The target is a sigma-70 family RNA polymerase sigma factor from the Terrabacteria group, possibly a single domain of it.

Target sequence: MNDAEYAQVVVMFEELASLPGGDARCERLRTQLIESCLPLTRHIALRYRGRGQAHEDLVQAASVGLVSAVNRFDLAKGKDFLAFAIPTMMGEVRKHFRDRGWD

Starting binder: GLTLPREKTVPKSLSEEERDDIASEFILDALIDFIELAFDKIGDGFEAPKEKKDGDNVTLRVKPNVPKDGDPDDPNTPTLTGEFHVILN

In silico complex, binder last:
Amino acid sequence: MNDAEYAQVVVMFEELASLPGGDARCERLRTQLIESCLPLTRHIALRYRGRGQAHEDLVQAASVGLVSAVNRFDLAKGKDFLAFAIPTMMGEVRKHFRDRGWD
Amino acid sequence: GLTLPREKTVPKSLSEEERDDIASEFILDALIDFIELAFDKIGDGFEAPKEKKDGDNVTLRVKPNVPKDGDPDDPNTPTLTGEFHVILN
């Protein structure tokens, strides 16, 4: 994600923050944010390849984290969405491995 | 804490868009590597990394989440520091 692409992500979070809770436009913006960051989910999934889990399952786990990050990120508190989102996404991938292990 | 110095030289002969793409991917991968190390050293309970930029230097810092009755600024709280550079050549 280059600087121009990230600037668009920031603009979308600014728009989201300007809307009242429950506004239908919020869900459209969240969907757009998630779609813009799907390459990130694939990038993270590739970092965990070859450890006994299917790539598609890893992308799904990273996507759970991405959705959580988009829903929880507070632009006023943090300056960098990626610094917030990546640990959240990787946390979900790591949880996926724990859940699919022998317990 | 622990420091992970990393450096990437980006040729000036490339277009601005190509240079931005290379730098962005390097920073993304450096952040991912740093977070993997944070999970390995601290476990799951750490705050989102804080980023500080100083020219070409980017410093990442992460510390464990502190219990409610703990001191978040206690010097005995372990921290992890990562540093990396993007150099225009």
């Amino acid at each position: 994600m280059n600087d121009a692409e990230y600037a668009q992500v920031v603009v979308m979070f600014e728009e989201l923050a300007s809307l009242p809770g429950g506004d239908a436009r919020c869900e459209r913006l969240r969907t757009q944010l998630i779609e813009s960051c799907l390459p990130l989910t694939r990038h993270i999934a590739l970092r965990y390849r070859g450890r006994g889990q299917a790539h598609e399952d890893l992308v799904q786990a990273a996507s759970v984290g991405l959705v959580s990050a988009v829903n929880r990120f507070d632009l006023a508190k943090g300056k960098d969405f990626l610094a917030f989102a990546i640990p959240t996404m990787m946390g979900e991938v790591r949880k996926h491995f724990r859940d699919r292990g022998w317990d | 804490g622990l420091t992970l110095p990393r450096e990437k030289t980006v040729p000036k002969s490339l277009s601005e868009e190509e240079r931005d793409d290379i730098a962005s991917e390097f920073i993304l991968d450096a952040l991912i590597d740093f977070i993997e190390l944070a999970f390995d050293k601290i476990g799951d309970g750490f705050e989102a990394p804080k980023e500080k930029k100083d020219g070409d230097n980017v410093t990442l810092r992460v510390k464990p989440n502190v219990p409610k009755d703990g001191d978040p600024d206690d010097p005995n709280t372990p921290t992890l520091t990562g540093e990396f550079h993007v150099i225009l050549n």

All structures and binding outcomes here are computer predictions, not measurements.

The first variant makes the replacement F39M in the binder's first helix, where Phe39 rests against the target's Met90 and Arg94. With F39M in place, the binder is predicted to underperform its parent, the best design so far. Met39 keeps those neighbors and adds Pro87, but the binder loses its Asp29 salt bridge to Arg47 and its Glu36 hydrogen bond to Tyr48. A flexible chain may seat the helix less well than a ring.

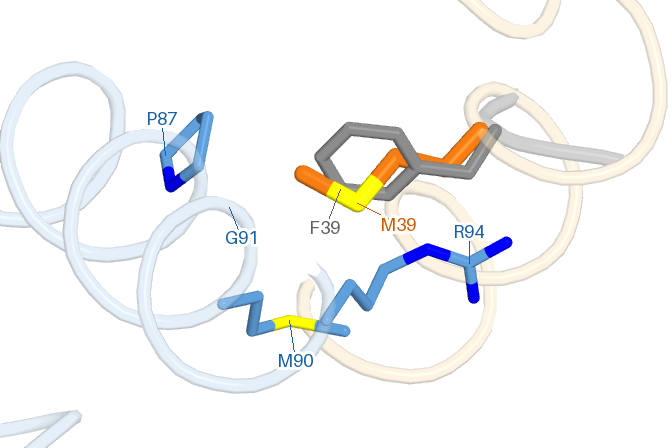
F39M near the target's Pro87, Met90, Gly91 and Arg94, with the old side chain gray, the new one orange and target residues blue. Each close-up shows one of several predicted models, with close polar atoms joined by dashes; a bond that most other predictions lack is treated as absent in the text.

I32L alters an isoleucine of the same helix that lies against the target's Arg47 and Met90. Following this replacement, the binder is expected to bind less tightly. Leu32 trades Met90 for Ile44 and Ile86, and the binder's Asp29 again loses its salt bridge. Since the two side chains are isomers, shape probably matters here.

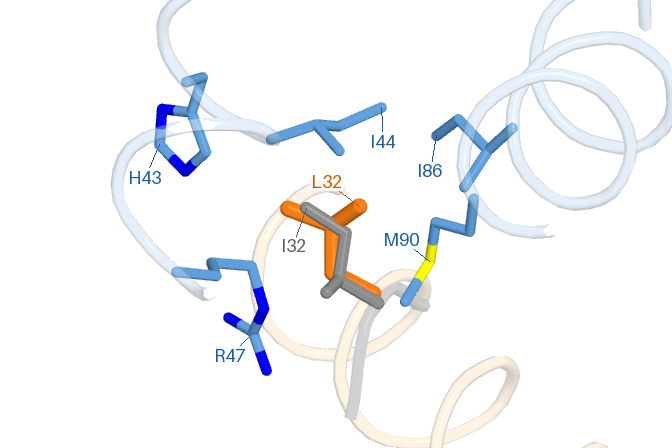
I32L with the target's Ile44, Arg47, Ile86 and Met90.

D44L replaces a binder loop aspartate that pairs with the target's Arg98. Applied to the parent, it disfavors predicted binding. Leu44 finds no lasting partner, so the lost charge pair is the likely cost.

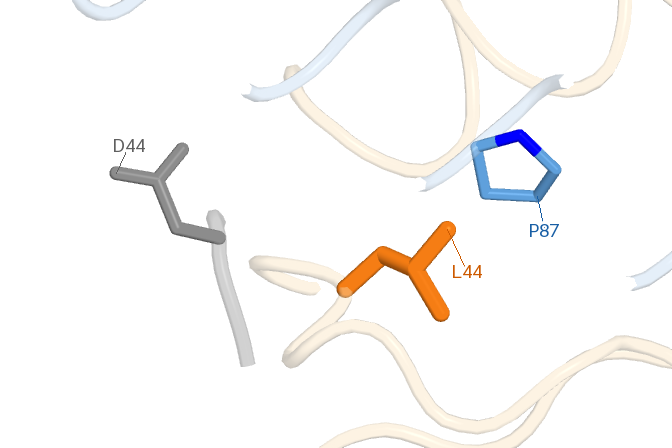
D44L near the target's Pro87, with the old binder overlaid on the new pose.

D21E, L28A and L31F come together in the first helix. Asp21 hydrogen-bonds to the target's Asn2, Leu28 nestles against Leu40, His43 and Ile86, and Leu31 meets Ile86. The prediction is a regression from the parent. Phe31 reaches Ala83 as well as Ile86, but Glu21 and Ala28 fall out of contact. Losing leucine's bulk at 28 is a plausible cause, though no replacement is isolated.

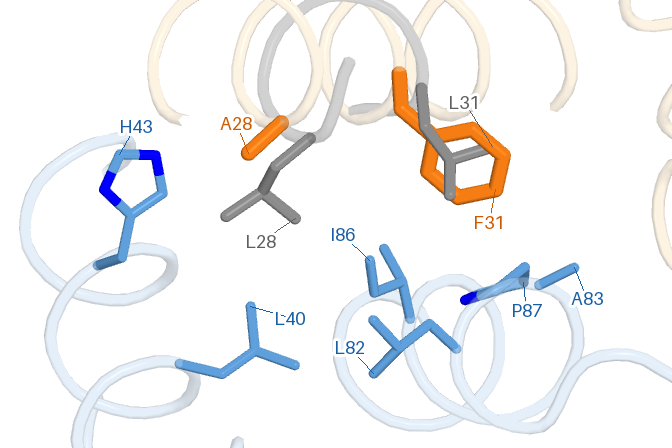
L31F and L28A with the target's Leu40, His43, Ala83 and Ile86.

The next variant combines L28I, D44N and F46L. It alters the same leucine, the aspartate paired with Arg98, and Phe46, which lies on the target's Pro87 from the binder's second strand. With these in place, the binder appears in the model to fall short of the parent. Ile28 retains only His43, while Asn44 and Leu46 disengage. Any of these losses could contribute.

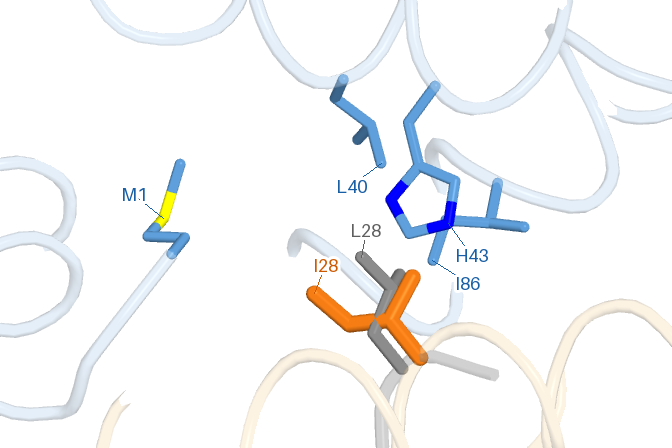
L28I with the target's Leu40, His43 and Ile86.

P49M changes a second-strand proline that only grazes the target's Ala83 and Pro87. The binder is expected to bind about as tightly as before. Met49 merely brushes Lys79 and Ala83, so its longer nonpolar chain seems to find little to bury against. The parent is kept.

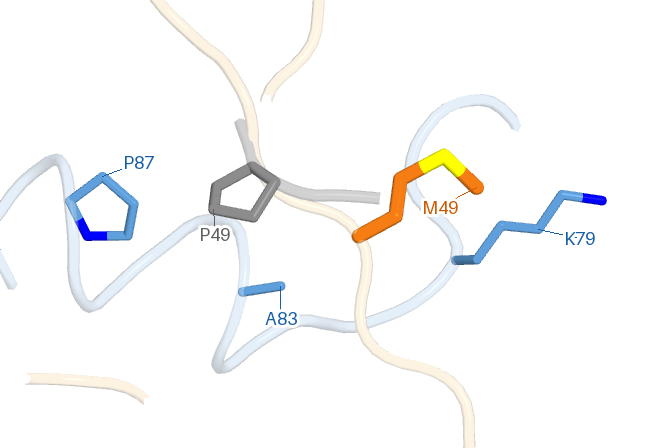
P49M with the target's Lys79, Ala83 and Pro87.

D21Q, D33Q and D44H replace binder aspartates that engage the target's Asn2, Arg47 and Arg98, respectively. Together they strongly disfavor predicted binding. The model cannot place this binder reliably, so no new contacts can be read. Removing acidic partners from the target's arginines may be responsible.

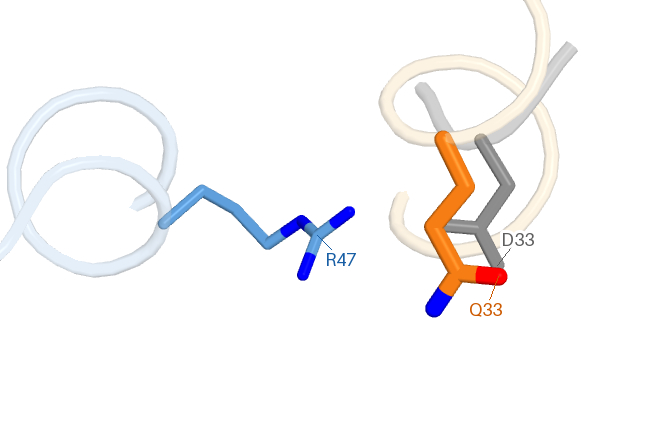
D33Q beside the target's Arg47.

P5I falls in the binder's first strand, where Pro5 has no regular contact with the target. The computed result is an improvement on the parent. Ile5 also stays clear of the target, and the binder's Ile35 loses touch with Ile86, so the contacts do not explain the gain. This variant becomes the parent.

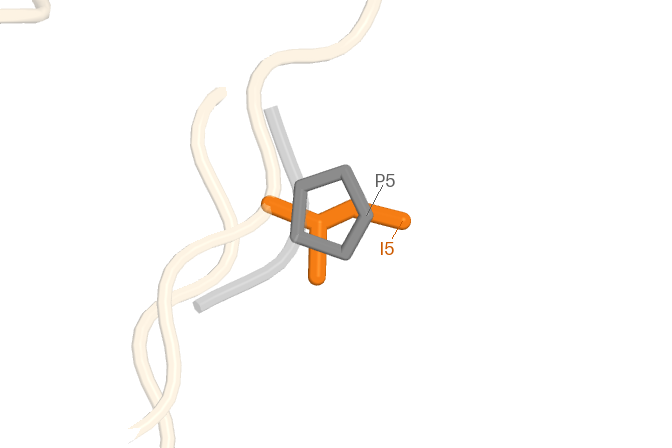
P5I, with no target residue near enough to draw.

A48V enlarges a second-strand alanine that touches the target's Phe84. With it in place, the binder is predicted to roughly match the parent. Val48 meets Ala83 and Pro87 instead, and the binder's Glu47 pairs with Lys79, while its Leu31 leaves Leu82. These changes may offset one another, and Ala48 stays.

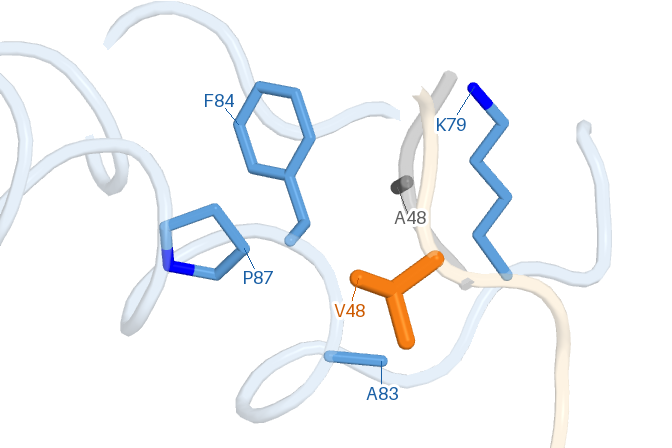
A48V with the target's Lys79, Ala83, Phe84 and Pro87.

P49D puts an acid in place of the proline that skims the target's Ala83 and Pro87. The binder should, by the model, bind about as tightly as the parent. Asp49 leans on Lys79, the binder's Lys50 pairs with Asp80, and its Glu51 no longer sits near that like charge. The electrostatics look better, but such pairings may be worth little where water competes. The replacement is not kept.

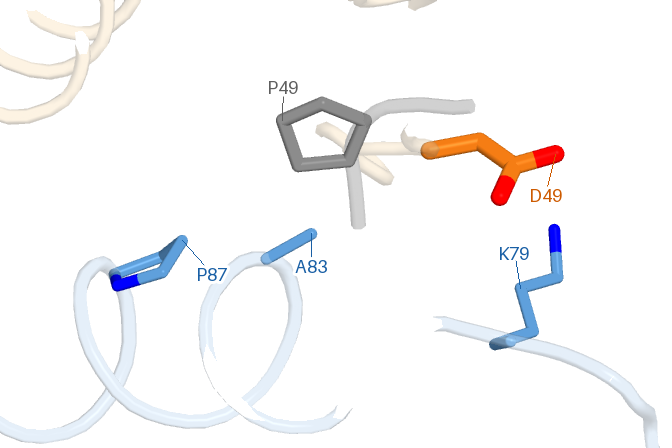
P49D with the target's Lys79, Ala83 and Pro87.

D20N, D29E and F46Y are tried together. The binder's Asp20 sits near the target's similarly charged Asp3, Asp29 bonds to His43 and Arg47, and Phe46 covers Pro87. Applied to the parent, the set heavily disfavors predicted binding. Asn20 removes the repulsion and Glu29 preserves its bonds, but Tyr46 leaves Pro87 and the binder's Leu28 leaves His43. Lost packing is a reasonable suspect, without singling out any replacement.

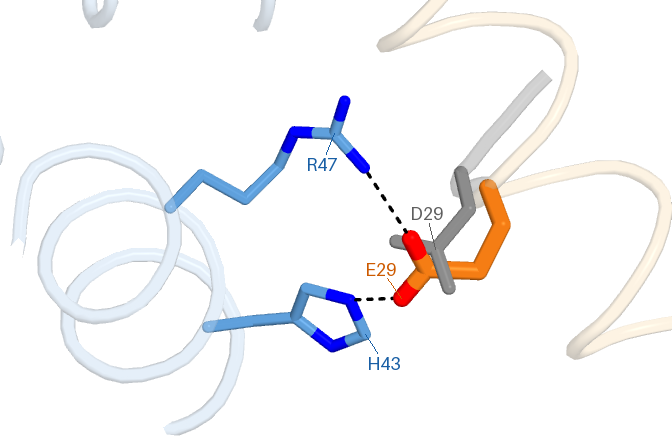
D29E with the target's His43 and Arg47.

F46N changes only the binder ring that covers the target's Pro87. The prediction is a large regression. Asn46 makes no lasting contact, and a new salt bridge from the binder's Asp40 to Arg94 does not compensate. Aromatic rings stack well on proline, and since leucine and tyrosine also lost this contact, the fit appears particular to phenylalanine.

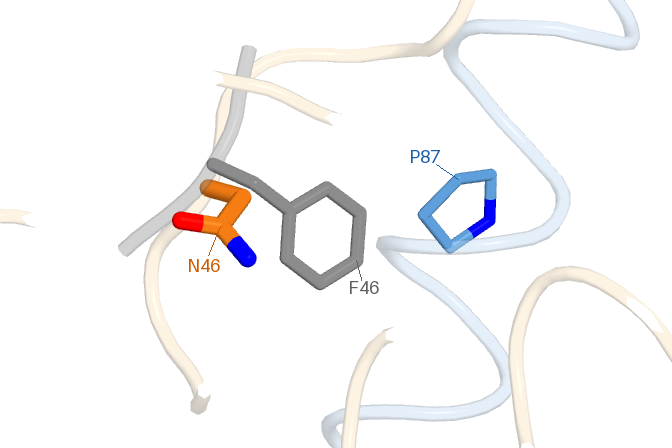
F46N beside the target's Pro87.

E25Y, L28V and F39Y all lie in the first helix. Glu25 has no regular partner, Leu28 meets the target's Leu40, His43 and Ile86, and Phe39 meets Met90 and Arg94. With these in place, the binder is predicted to fall far below the parent. Tyr25 and Val28 both touch only His43, while Tyr39 hydrogen-bonds to the Pro87 backbone but gives up Met90. The new contacts probably cannot make up for the hydrophobic ones lost.

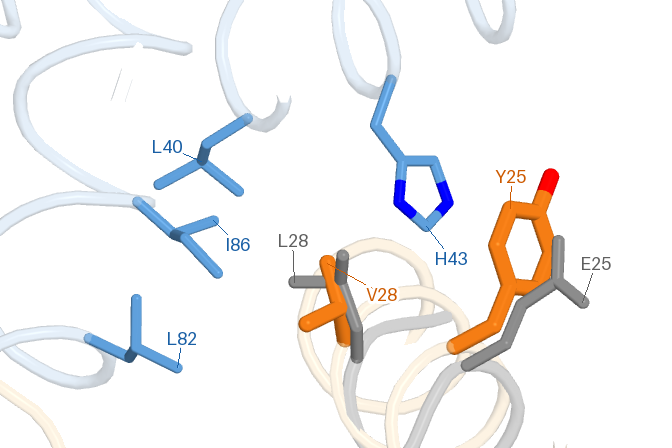
L28V and E25Y with the target's Leu40, His43 and Ile86.

D33Y replaces a helix aspartate that forms a salt bridge with the target's Arg47. Following it, the binder is expected to bind much less tightly. Tyr33 only skims the arginine. Together with the earlier variant containing Gln33, this suggests that the position needs a negative charge.

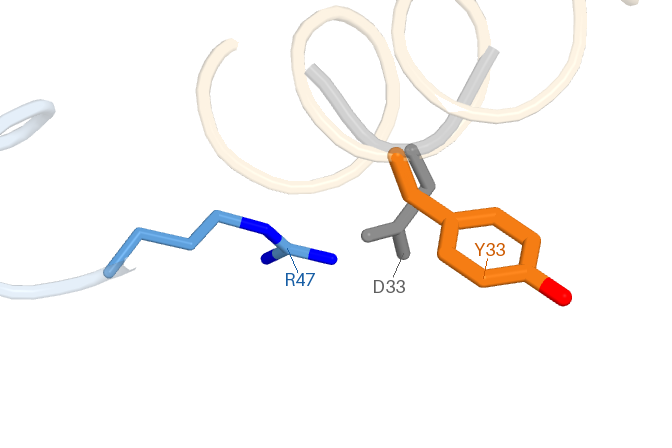
D33Y beside the target's Arg47.

I32N puts a polar amide where the binder's isoleucine meets the target's Arg47 and Met90. Applied to the parent, it sharply disfavors predicted binding. No trustworthy binding arrangement emerges. Burying an amide likely carries a desolvation cost, and the Leu32 result suggests this site wants isoleucine's shape as well as its nonpolar character.

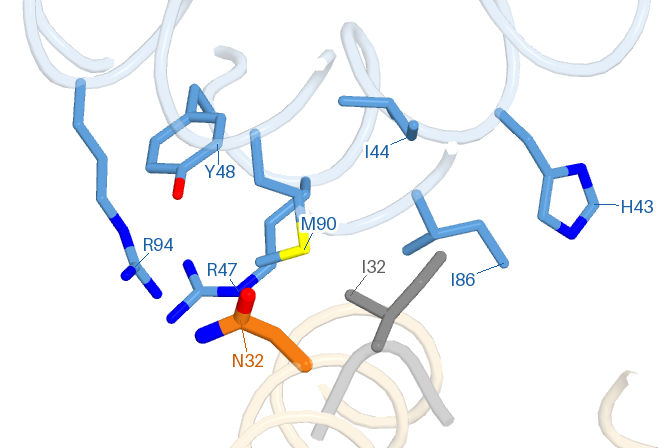
I32N amid the target's Ile44, Arg47, Ile86 and Met90.

The next variant joins E18A, P49E and D56Y. The binder's Glu18, in the first helix, and Asp56, in a loop, have no regular target partners, while Pro49 grazes Ala83 and Pro87. The computed result is an improvement, and all three are carried forward. Glu49 forms a salt bridge with Lys79, and the binder's Lys50 pairs with Asp80 and its Phe39 reaches Gly91. Ala18 and Tyr56 remain unengaged. Charge matching may help, but P49D brought the same Lys50 pairing without benefit, and no single replacement can take the credit.

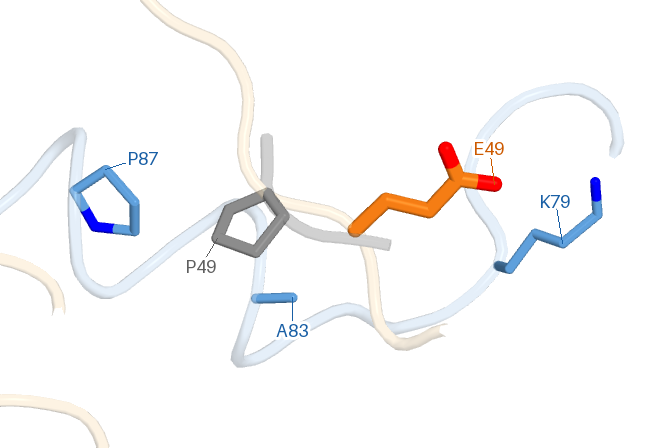
P49E with the target's Lys79, Ala83 and Pro87.

I35K introduces a charge where the binder's helix presses against the target's Pro87 and Met90. With it in place, the binder is predicted to do far worse than the parent. The model no longer settles on a dependable complex. Lysine probably cannot shed its water against this nonpolar surface.

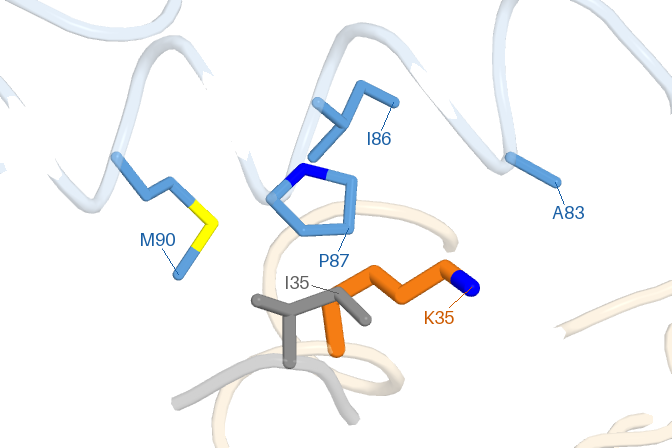
I35K with the target's Ala83, Ile86, Pro87 and Met90.

L60F enlarges a third-strand leucine that only just reaches the target's Ala83. Following it, the binder is expected to bind more tightly. Phe60 settles against Ala83, plausibly filling space left open by that small side chain. This variant becomes the parent.

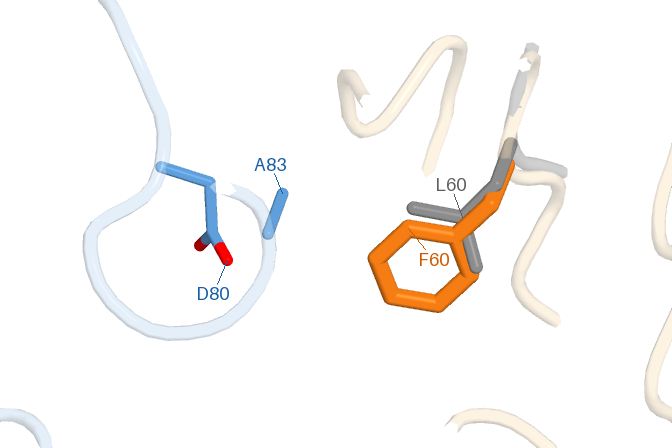
L60F with the target's Asp80 and Ala83.

G45D, A48V and E49D alter a binder loop and the second strand. In this parent, Gly45 has no regular partner, Ala48 brushes the target's Ala83 and Pro87, and Glu49 now only skims Lys79 and Ala83. The combination is roughly neutral for predicted binding. Asp45 stays unengaged, Val48 sits closer against its neighbors and Asp49 pairs with Lys79, while the binder's Leu31 leaves Leu82. As before, this edge seems tolerant, and the parent stays.

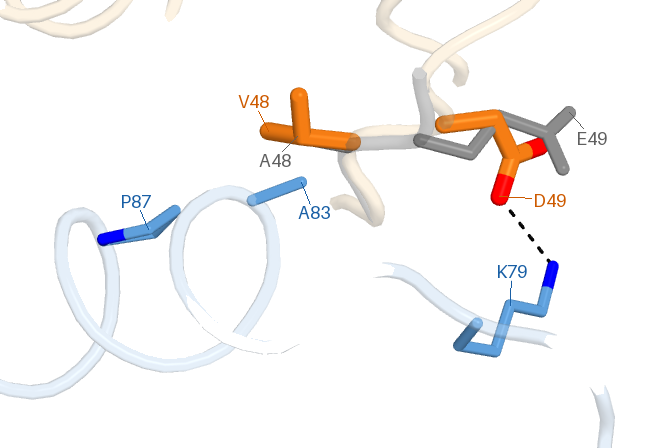
A48V and E49D with the target's Lys79, Ala83 and Pro87.

The best design carries P5I, E18A, P49E, D56Y and L60F. It is predicted to bind far better than the start, with a confidently modelled interface.

Final binder: GLTLIREKTVPKSLSEEARDDIASEFILDALIDFIELAFDKIGDGFEAEKEKKDGYNVTFRVKPNVPKDGDPDDPNTPTLTGEFHVILN

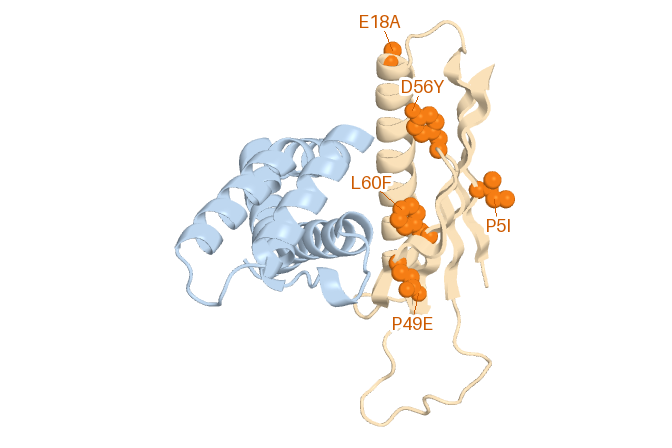
The final complex, with the target pale blue, the binder pale orange and side chains that differ from the start as orange spheres.

The predictions favor a binder that lays well-fitted hydrophobic side chains along the target's Leu40, Ile86, Pro87 and Met90. In this binder that means isoleucine at 32 and 35, phenylalanine at 39 and 46, and probably leucine at 28, which was changed only in combinations. A larger ring at 60 is favored against the target's Ala83.

Around that core, the predictions favor acids facing the target's arginines. The binder's Asp33 against Arg47 is the clearest case, with Asp29 alongside and Glu36 meeting Tyr48 and Arg94. Asp44 also seems worth keeping, although its bridge to Arg98 is not seen in the final model. Binder positions 48 and 49 tolerate several side chains, and extra contacts there do not reliably help. The changes to avoid are polar or charged residues in the hydrophobic core, reshaping side chains that already fit, and removing the acids that face Arg47.